# Minibinder variants against a Symbiobacterium HPt domain-containing protein

The starting design was a 94-residue minibinder of three helices, set against a mostly helical surface of an HPt domain-containing protein from Symbiobacterium.

Target sequence, possibly a single domain: MRVVTSAPRQEMLWDERNLSRDQGKGAVLGYMFDSAEFAALREEYLQGARERAGRLREAVAALREGGPVDLRQLRQEVHKLRGSGGFYGFRALSAAAAAAEDALLMVLDGEQERDDHALADLVARVVAEIEAATL

Starting binder: MQIFKNKEEVMEVFEELAKEAREKVKNAKTIEEVEKAQKEFLRSVFDAGDDYFVQNPREVPDEDPEEVTPLAYKLMNKVYFEVMEKIEELEKQQ

Predicted structure:
Amino acid sequence: MRVVTSAPRQEMLWDERNLSRDQGKGAVLGYMFDSAEFAALREEYLQGARERAGRLREAVAALREGGPVDLRQLRQEVHKLRGSGGFYGFRALSAAAAAAEDALLMVLDGEQERDDHALADLVARVVAEIEAATL
Amino acid sequence: MQIFKNKEEVMEVFEELAKEAREKVKNAKTIEEVEKAQKEFLRSVFDAGDDYFVQNPREVPDEDPEEVTPLAYKLMNKVYFEVMEKIEELEKQQ
Repeated sequence: MRVVTSAPRQEMLWDERNLSRDQGKGAVLGYMFDSAEFAALREEYLQGARERAGRLREAVAALREGGPVDLRQLRQEVHKLRGSGGFYGFRALSAAAAAAEDALLMVLDGEQERDDHALADLVARVVAEIEAATL
Repeated sequence: MQIFKNKEEVMEVFEELAKEAREKVKNAKTIEEVEKAQKEFLRSVFDAGDDYFVQNPREVPDEDPEEVTPLAYKLMNKVYFEVMEKIEELEKQQ
């Protein structure tokens, strides 16, 4: 870790010696994490995401096994993770949710042929990112 | 449930929440009051931001300091430093 800069570029003055490869928002969030209140809010968010993961796993199984799946409801579930994940500092979760939501919207709008295994894989990645997320 | 027409509205809410939190911290008489003010501020900022981003799922251009998320974190850092200064002050007073 180091606040080492060759020149400010705007965010964290990154180069190969920075604490982490710069995503801007991630570096800012890392420097603020000493707040117990902030950590508690992020933990509360993750608890909610884990509860959604249960429903998402059921949707994944149904997609893979030809069971009933409400694609509009599934899209709404991943939409909430996409919209808020980045704000709470969980960028990988937000990115996985965005990929799943984009695929679901293409199918729901009639712009792409439905492929249940592809949809299942994208939603499974959302579940994996929820499970991998740490404070 | 807060409805925002545009990013400027949620950013104005963030600014007002920070202003109120800083005033509460300044006027606090106990460490407990400071901690409560910070907890309520963070909750309110995240409630507003969550409502905004659920309604406006954005592709993130993180490089512009005038964007919603950078402003929120700038203000949270500002309040956090004032919280720590106030706690230190109160600890010296007992």

All structures and effects on binding came from a model's predictions, and none was measured.

On the binder's second helix, Leu42 and Phe46 covered a hydrophobic patch formed by target Phe38, Leu41, Phe87 and Tyr88, while Arg43 made a salt bridge with target Glu44. The following loop rested against target His79, and the third helix ran across target Phe87 and Met32. Each round was compared with the baseline, meaning the best design up to that point.

## The hydrophobic patch and its surroundings

Round 1 changed leucine 42 to tyrosine, proline 70 to lysine and methionine 76 to tyrosine, and came out far behind in the prediction. Leu42 had lain against target Glu37 and Phe38, and Met76 against target Met32, while Pro70 had no consistent partner. The model could not place the variant reliably. Bulky, polar-tipped rings may have crowded the interface, but no single substitution could be blamed.

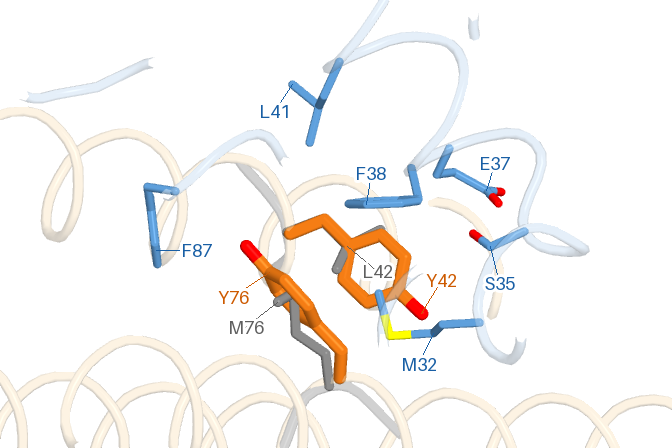
Leucine 42 and methionine 76 to tyrosine, overlaid on the earlier pose, with old side chains gray, new ones orange, and target residues including Met32, Glu37 and Phe38 blue. Each close-up shows one of several predicted models, with close polar atoms joined by dashes; the description keeps to bonds found in a majority of the models.

In round 2, phenylalanine 46 to leucine was predicted to weaken binding. Leucine reached the same target residues, Phe38, Leu41, Phe87 and Tyr88, but the binder shifted and its Tyr73 lost target Phe38. The shorter, branched side chain probably filled this aromatic hollow less well.

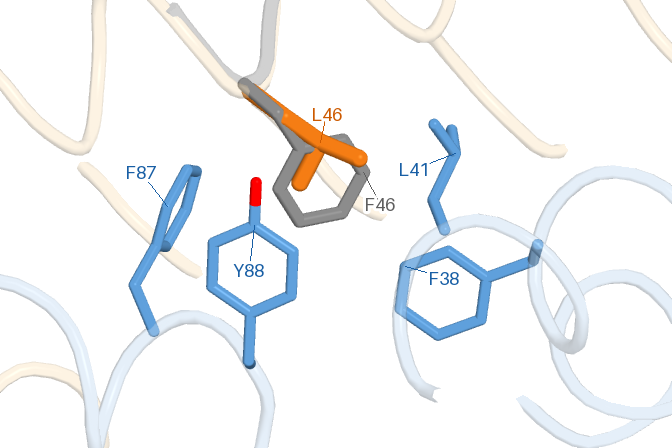
Phenylalanine 46 to leucine among target Phe38, Leu41, Phe87 and Tyr88, with the old binder overlaid on the new pose.

Round 3 combined valine 60 to isoleucine in the loop with aspartate 62 to proline in the third helix, and the modelled interaction got weaker. Neither original residue had engaged the target much. Ile60 now met target Gly83, and the Pro62 backbone hydrogen-bonded to target Arg91. The shifted pose added bonds elsewhere but separated binder Tyr73 from its packing against target Phe87, a loss that may have outweighed the gains.

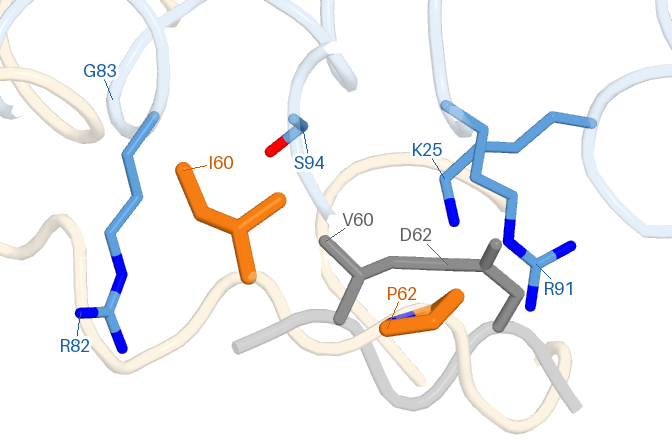
Valine 60 to isoleucine and aspartate 62 to proline near target Arg82, Gly83 and Arg91, with the old binder overlaid on the new pose.

Valine 45 to isoleucine and threonine 69 to valine, in round 4, came out behind in the prediction. From the second and third helices respectively, Val45 had grazed target Phe87 and Thr69 had pressed against it. No dependable pose emerged, so a disturbed fit around that ring was only a possible explanation.

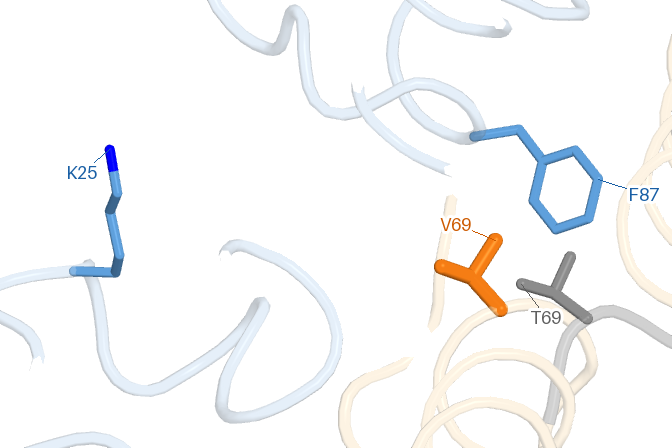
Threonine 69 to valine, with target Lys25 and Phe87.

Round 5 changed phenylalanine 53 to leucine, making the design much less likely to bind, by the model. This second-helix ring had covered target Gly83 and Phe87, and without it the binder's placement became uncertain. Glycine leaves a shallow opening on a helix, which a broad ring may cover better than leucine can.

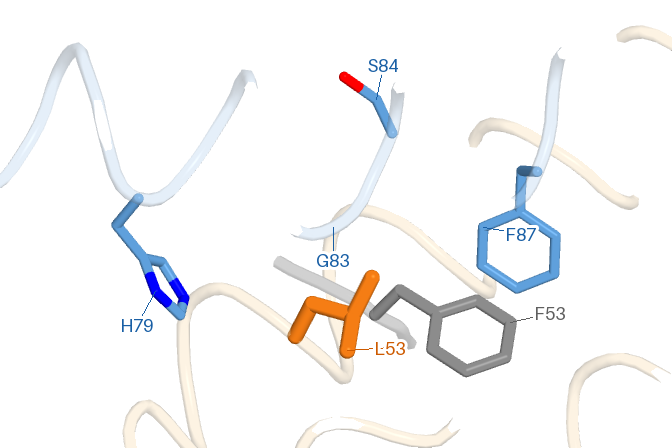
Phenylalanine 53 to leucine beside target His79, Gly83, Ser84 and Phe87.

Round 6 brought glutamine 38 to histidine, glutamate 63 to leucine and tyrosine 73 to glutamate, together predicted to weaken binding. Binder positions 38 and 63 stayed marginal. Tyr73 had contacted target Met32, Phe38 and Phe87 and hydrogen-bonded to the Phe87 backbone, whereas Glu73 kept only Met32. A carboxylate probably suited this nonpolar surface poorly, although the shifted binder gained other contacts with target Phe87 and Tyr88.

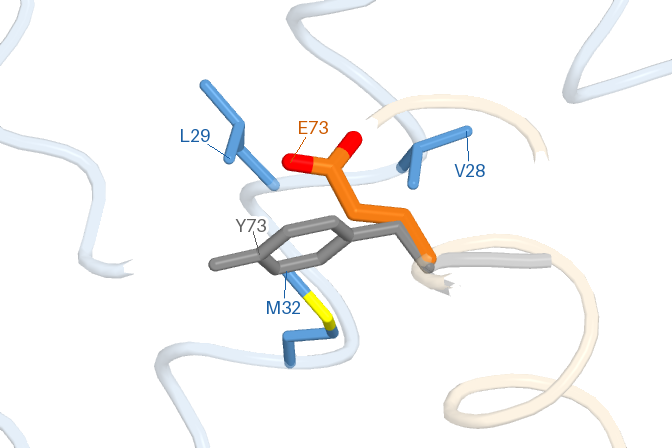
Tyrosine 73 to glutamate near target Val28, Leu29 and Met32, with the old binder overlaid on the new pose.

Round 7 changed leucine 42 to phenylalanine, phenylalanine 46 to methionine and glutamate 59 to proline. It came out ahead in the prediction, and all three entered the baseline. Phe42 retained target Glu37 and Phe38 and also reached Met32, Met46 kept its predecessor's partners, and position 59 still only brushed target Arg82. As the pose moved, binder Gln38, Asp50 and Pro57 settled against target Glu37, Tyr88 and Arg82 respectively, while binder Tyr73 lost some packing. A larger ring beside a flexible methionine may have fitted the patch better, though no substitution was tested alone.

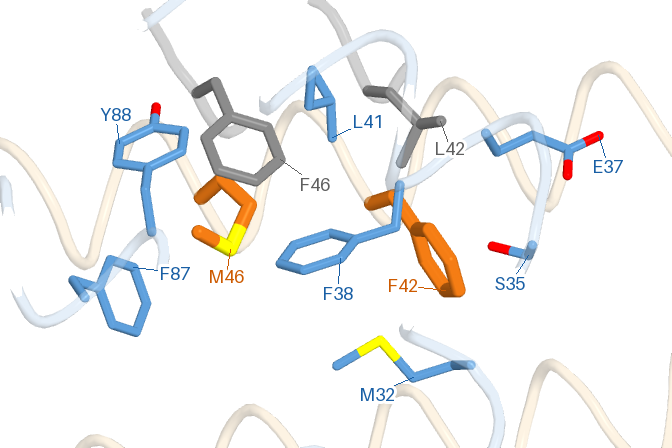
Leucine 42 to phenylalanine and phenylalanine 46 to methionine, with target Met32, Phe38, Leu41, Phe87 and Tyr88.

## The helices facing target Met32 and Phe38

In round 8, methionine 76 to leucine, asparagine 77 to glutamate and phenylalanine 81 to lysine made the modelled interaction much weaker. In the baseline's third helix, Met76 had touched target Met32 and Phe38, Asn77 had hydrogen-bonded to the backbone of target Leu29, Tyr31 and Met32, and Phe81 had leaned on target Tyr31. The variant had no trustworthy pose. Glutamate lacks asparagine's hydrogen-bond donor and lysine lacks a ring, and either loss could have mattered.

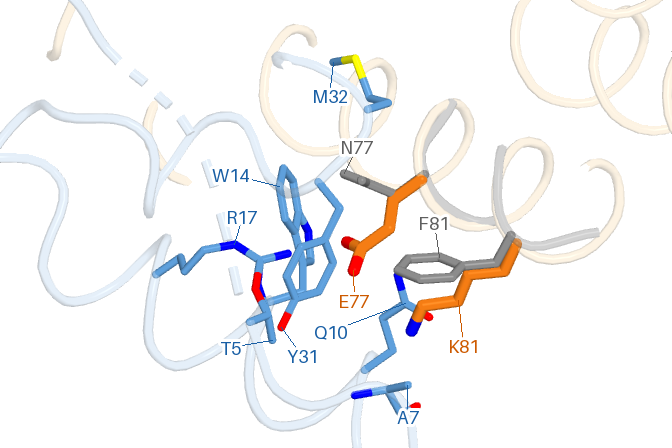
Asparagine 77 to glutamate and phenylalanine 81 to lysine, overlaid on the earlier pose near target Gln10, Trp14, Tyr31 and Met32.

Round 9 paired phenylalanine 42 to tyrosine with glutamate 63 to asparagine and fell far behind in the prediction. Position 63 remained at the fringe, near target Arg91. Tyr42 lost target Met32, and the pose shifted, drawing binder Pro61 and Lys74 away from target Ala95 and Trp14. The added hydroxyl may have been hard to bury, consistent with round 1, although neither round isolated it.

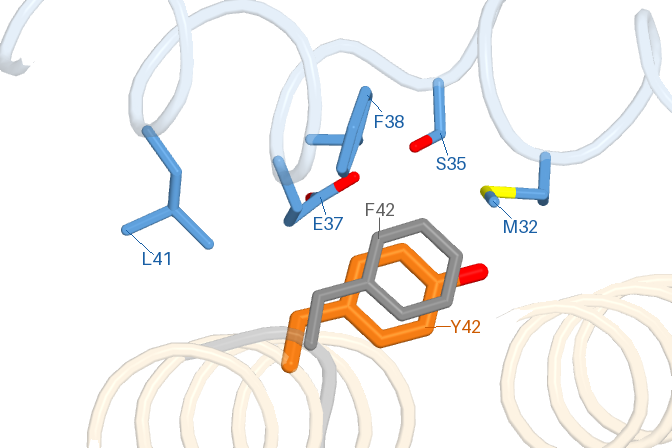
Phenylalanine 42 to tyrosine among target Met32, Ser35, Glu37, Phe38 and Leu41.

With methionine 46 to leucine in round 10, the design was less likely to bind, by the model. The side chain kept its partners, but peripheral contacts with target Trp14, Arg91 and Ala95 disappeared, and binder Glu35 approached the like-charged target Glu37. Leucine had now trailed both phenylalanine and methionine here, suggesting that reach or shape mattered beyond hydrophobicity.

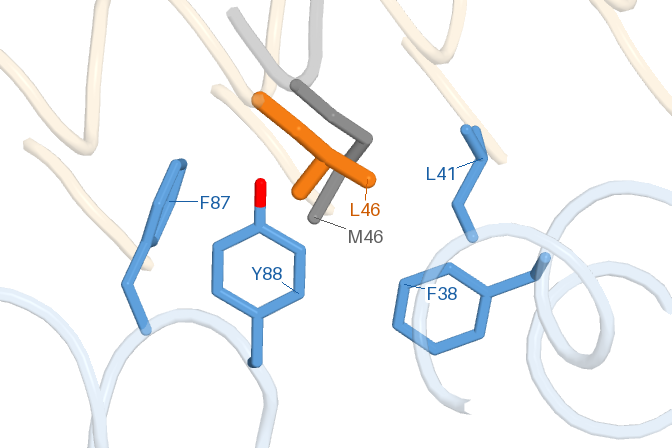
Methionine 46 to leucine among target Phe38, Leu41, Phe87 and Tyr88.

## The rim and the connecting loop

Round 11, methionine 84 to glutamine in the third helix, was predicted to strengthen binding and was carried forward. Neither residue held a lasting contact with the target, and binder Pro61 lost target Ala95. The contacts did not explain the gain.

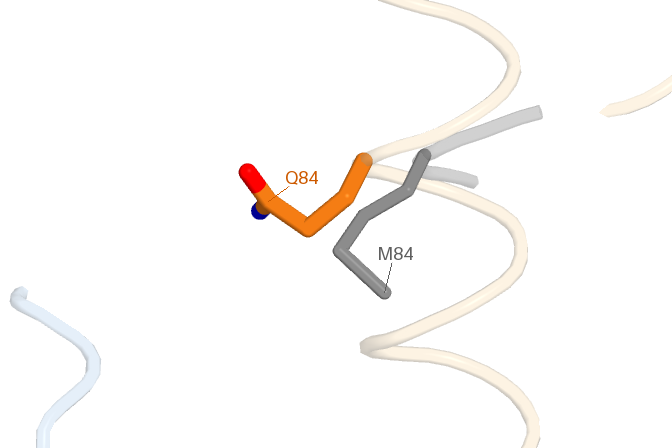
Methionine 84 to glutamine, with no target residue close enough to draw.

Round 12 changed asparagine 56 to glutamine in the loop and lysine 78 to glutamate in the third helix. The modelled interaction got much stronger, and both joined the baseline. Neither position had consistently touched the target, and Glu78 still did not, but the Gln56 backbone now hydrogen-bonded to target His79, replacing the bond from binder Val54. In the shifted pose, Val54 met target Lys80, and binder Pro57 left target His79 and Arg82. Binder Arg58 lay against target Leu105 and formed a salt bridge with target Asp109. This reseating of the loop plausibly drove the gain, though it could not be assigned to either substitution.

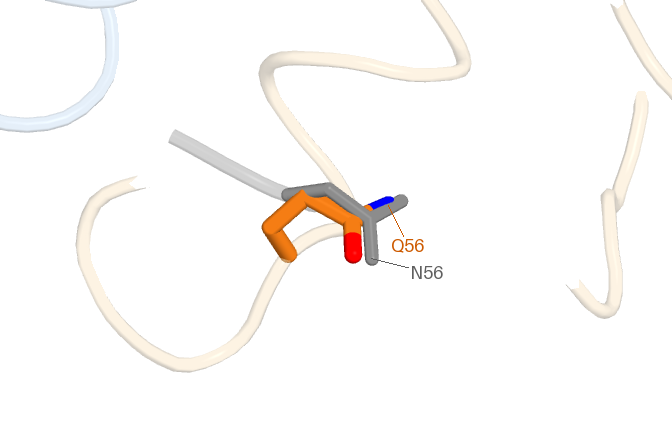
Asparagine 56 to glutamine, with the old binder overlaid on the new pose and no target residue close enough to draw.

## Along the second and third helices

Lysine 39 to aspartate, in round 13, was predicted to weaken binding greatly. Both residues only skimmed target Glu37, but the distant binder Arg58 lost target Leu105 and Asp109. Charges act beyond touching distance, so replacing a positive group with a negative one near Glu37 may have introduced repulsion.

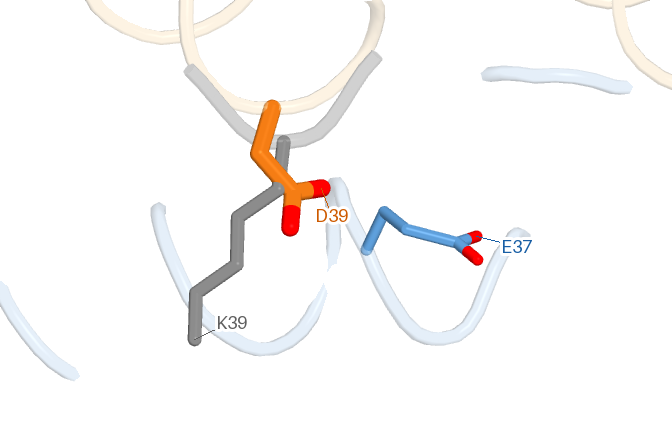
Lysine 39 to aspartate beside target Glu37.

Round 14 changed glycine 49 to tryptophan and came out far behind in the prediction. Glycine had scarcely reached target Phe87, while tryptophan covered both it and Gly83. However, binder Phe53 lost target Phe87, and binder Val54 and Gln56 lost their links to target Lys80 and His79. The large ring apparently competed for space that Phe53 already used.

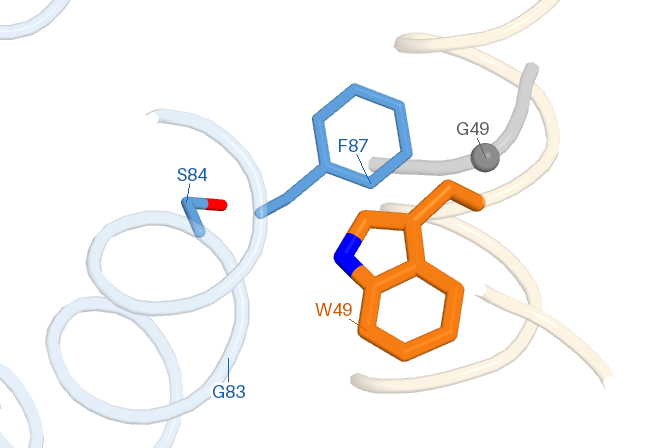
Glycine 49 to tryptophan beside target Gly83, Ser84 and Phe87.

In round 15, arginine 43 to methionine with phenylalanine 81 to tyrosine gave a weaker modelled interaction. Met43 lacked the salt bridge to target Glu44 and hardly reached target Leu41. Tyr81 kept target Tyr31 but lost target Gln10 and Leu13. The pose also shifted, breaking the salt bridge between binder Arg58 and target Asp109. Lost charge pairing was a plausible cause, inseparable here from the change at position 81.

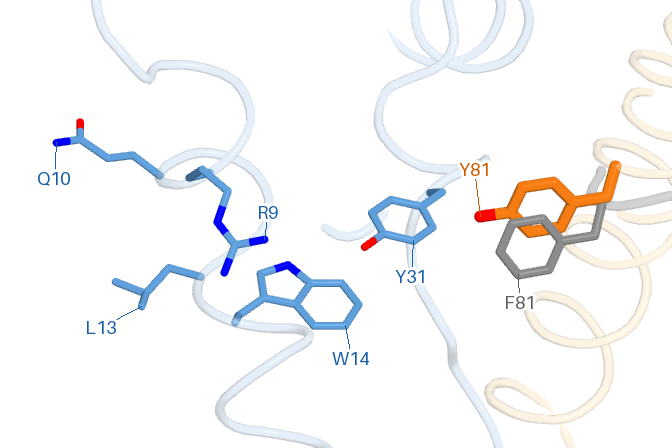
Phenylalanine 81 to tyrosine near target Gln10, Leu13, Trp14 and Tyr31.

Round 16 combined phenylalanine 53 to proline, arginine 58 to glycine and tyrosine 80 to serine. By the model, binding became far less likely. The replaced side chains had engaged separate target sites: Gly83 and Phe87 for position 53, Leu105 and Asp109 for 58, and Tyr31, Met32 and Ser35 for 80. The model found no convincing placement. Lost packing probably contributed, and proline may also have distorted the second helix.

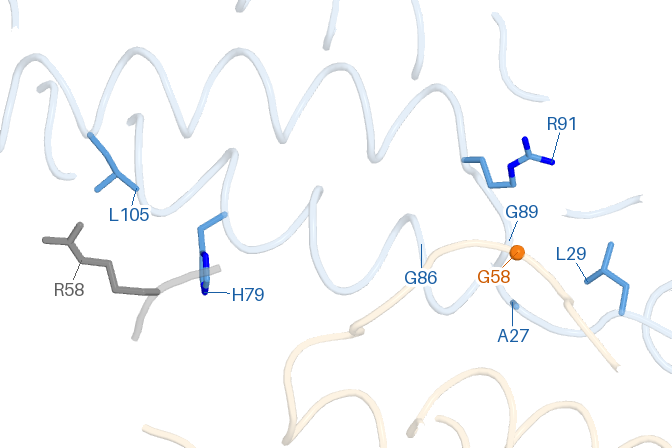
Arginine 58 to glycine, overlaid on the earlier pose, with target residues including His79, Arg91 and Leu105.

Round 17, proline 65 to alanine, came out ahead in the prediction and was kept. Neither residue made a persistent target contact, but the pose shifted so that binder Phe14 met target Phe87 and binder Tyr73 left target Leu29. Alanine may have let the early part of the third helix settle differently, an effect that would have been indirect.

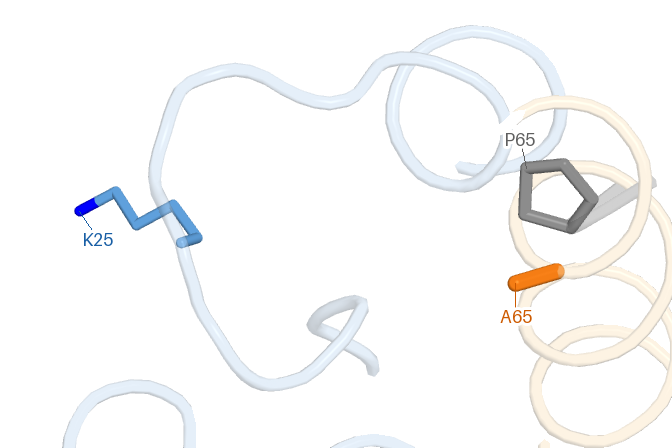
Proline 65 to alanine, with target Lys25.

## The whole interface

The round 17 design ranked best overall, far ahead of the start in the prediction. It carried Phe42, Met46, Gln56, Pro59, Ala65, Glu78 and Gln84.

Final binder: MQIFKNKEEVMEVFEELAKEAREKVKNAKTIEEVEKAQKEFFRSVMDAGDDYFVQQPRPVPDEDAEEVTPLAYKLMNEVYFEVQEKIEELEKQQ

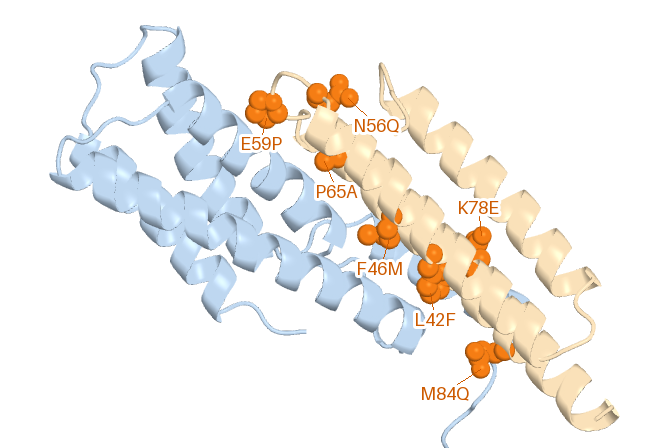
The final complex, with the target pale blue, the binder pale orange and side chains that differ from the start as orange spheres.

The predictions favored hydrophobic cover for target Met32, Phe38, Leu41, Phe87 and Tyr88. On the binder, that meant phenylalanine at 42 and 53, methionine or phenylalanine over leucine at 46, tyrosine at 73 and methionine at 76, with glycine leaving room at 49. Binder Asn77 supplied an amide for the target backbone, while the rings of binder Tyr80 and Phe81 met target Tyr31.

Around this core, the predictions favored positive binder residues near acidic target ones: Lys39 by Glu37, Arg43 with Glu44 and Arg58 with Asp109. Positions that had lain off the interface also mattered, with alanine preferred at 65, glutamine at 84, and Gln56 together with Glu78.

The clearest choices to avoid, by the model, were leucine at 46 or 53, tryptophan at 49 and aspartate at 39. Tyrosine at 42 and charged residues at 73, 77 or 81 also looked unfavorable, though they were only ever tried alongside other substitutions.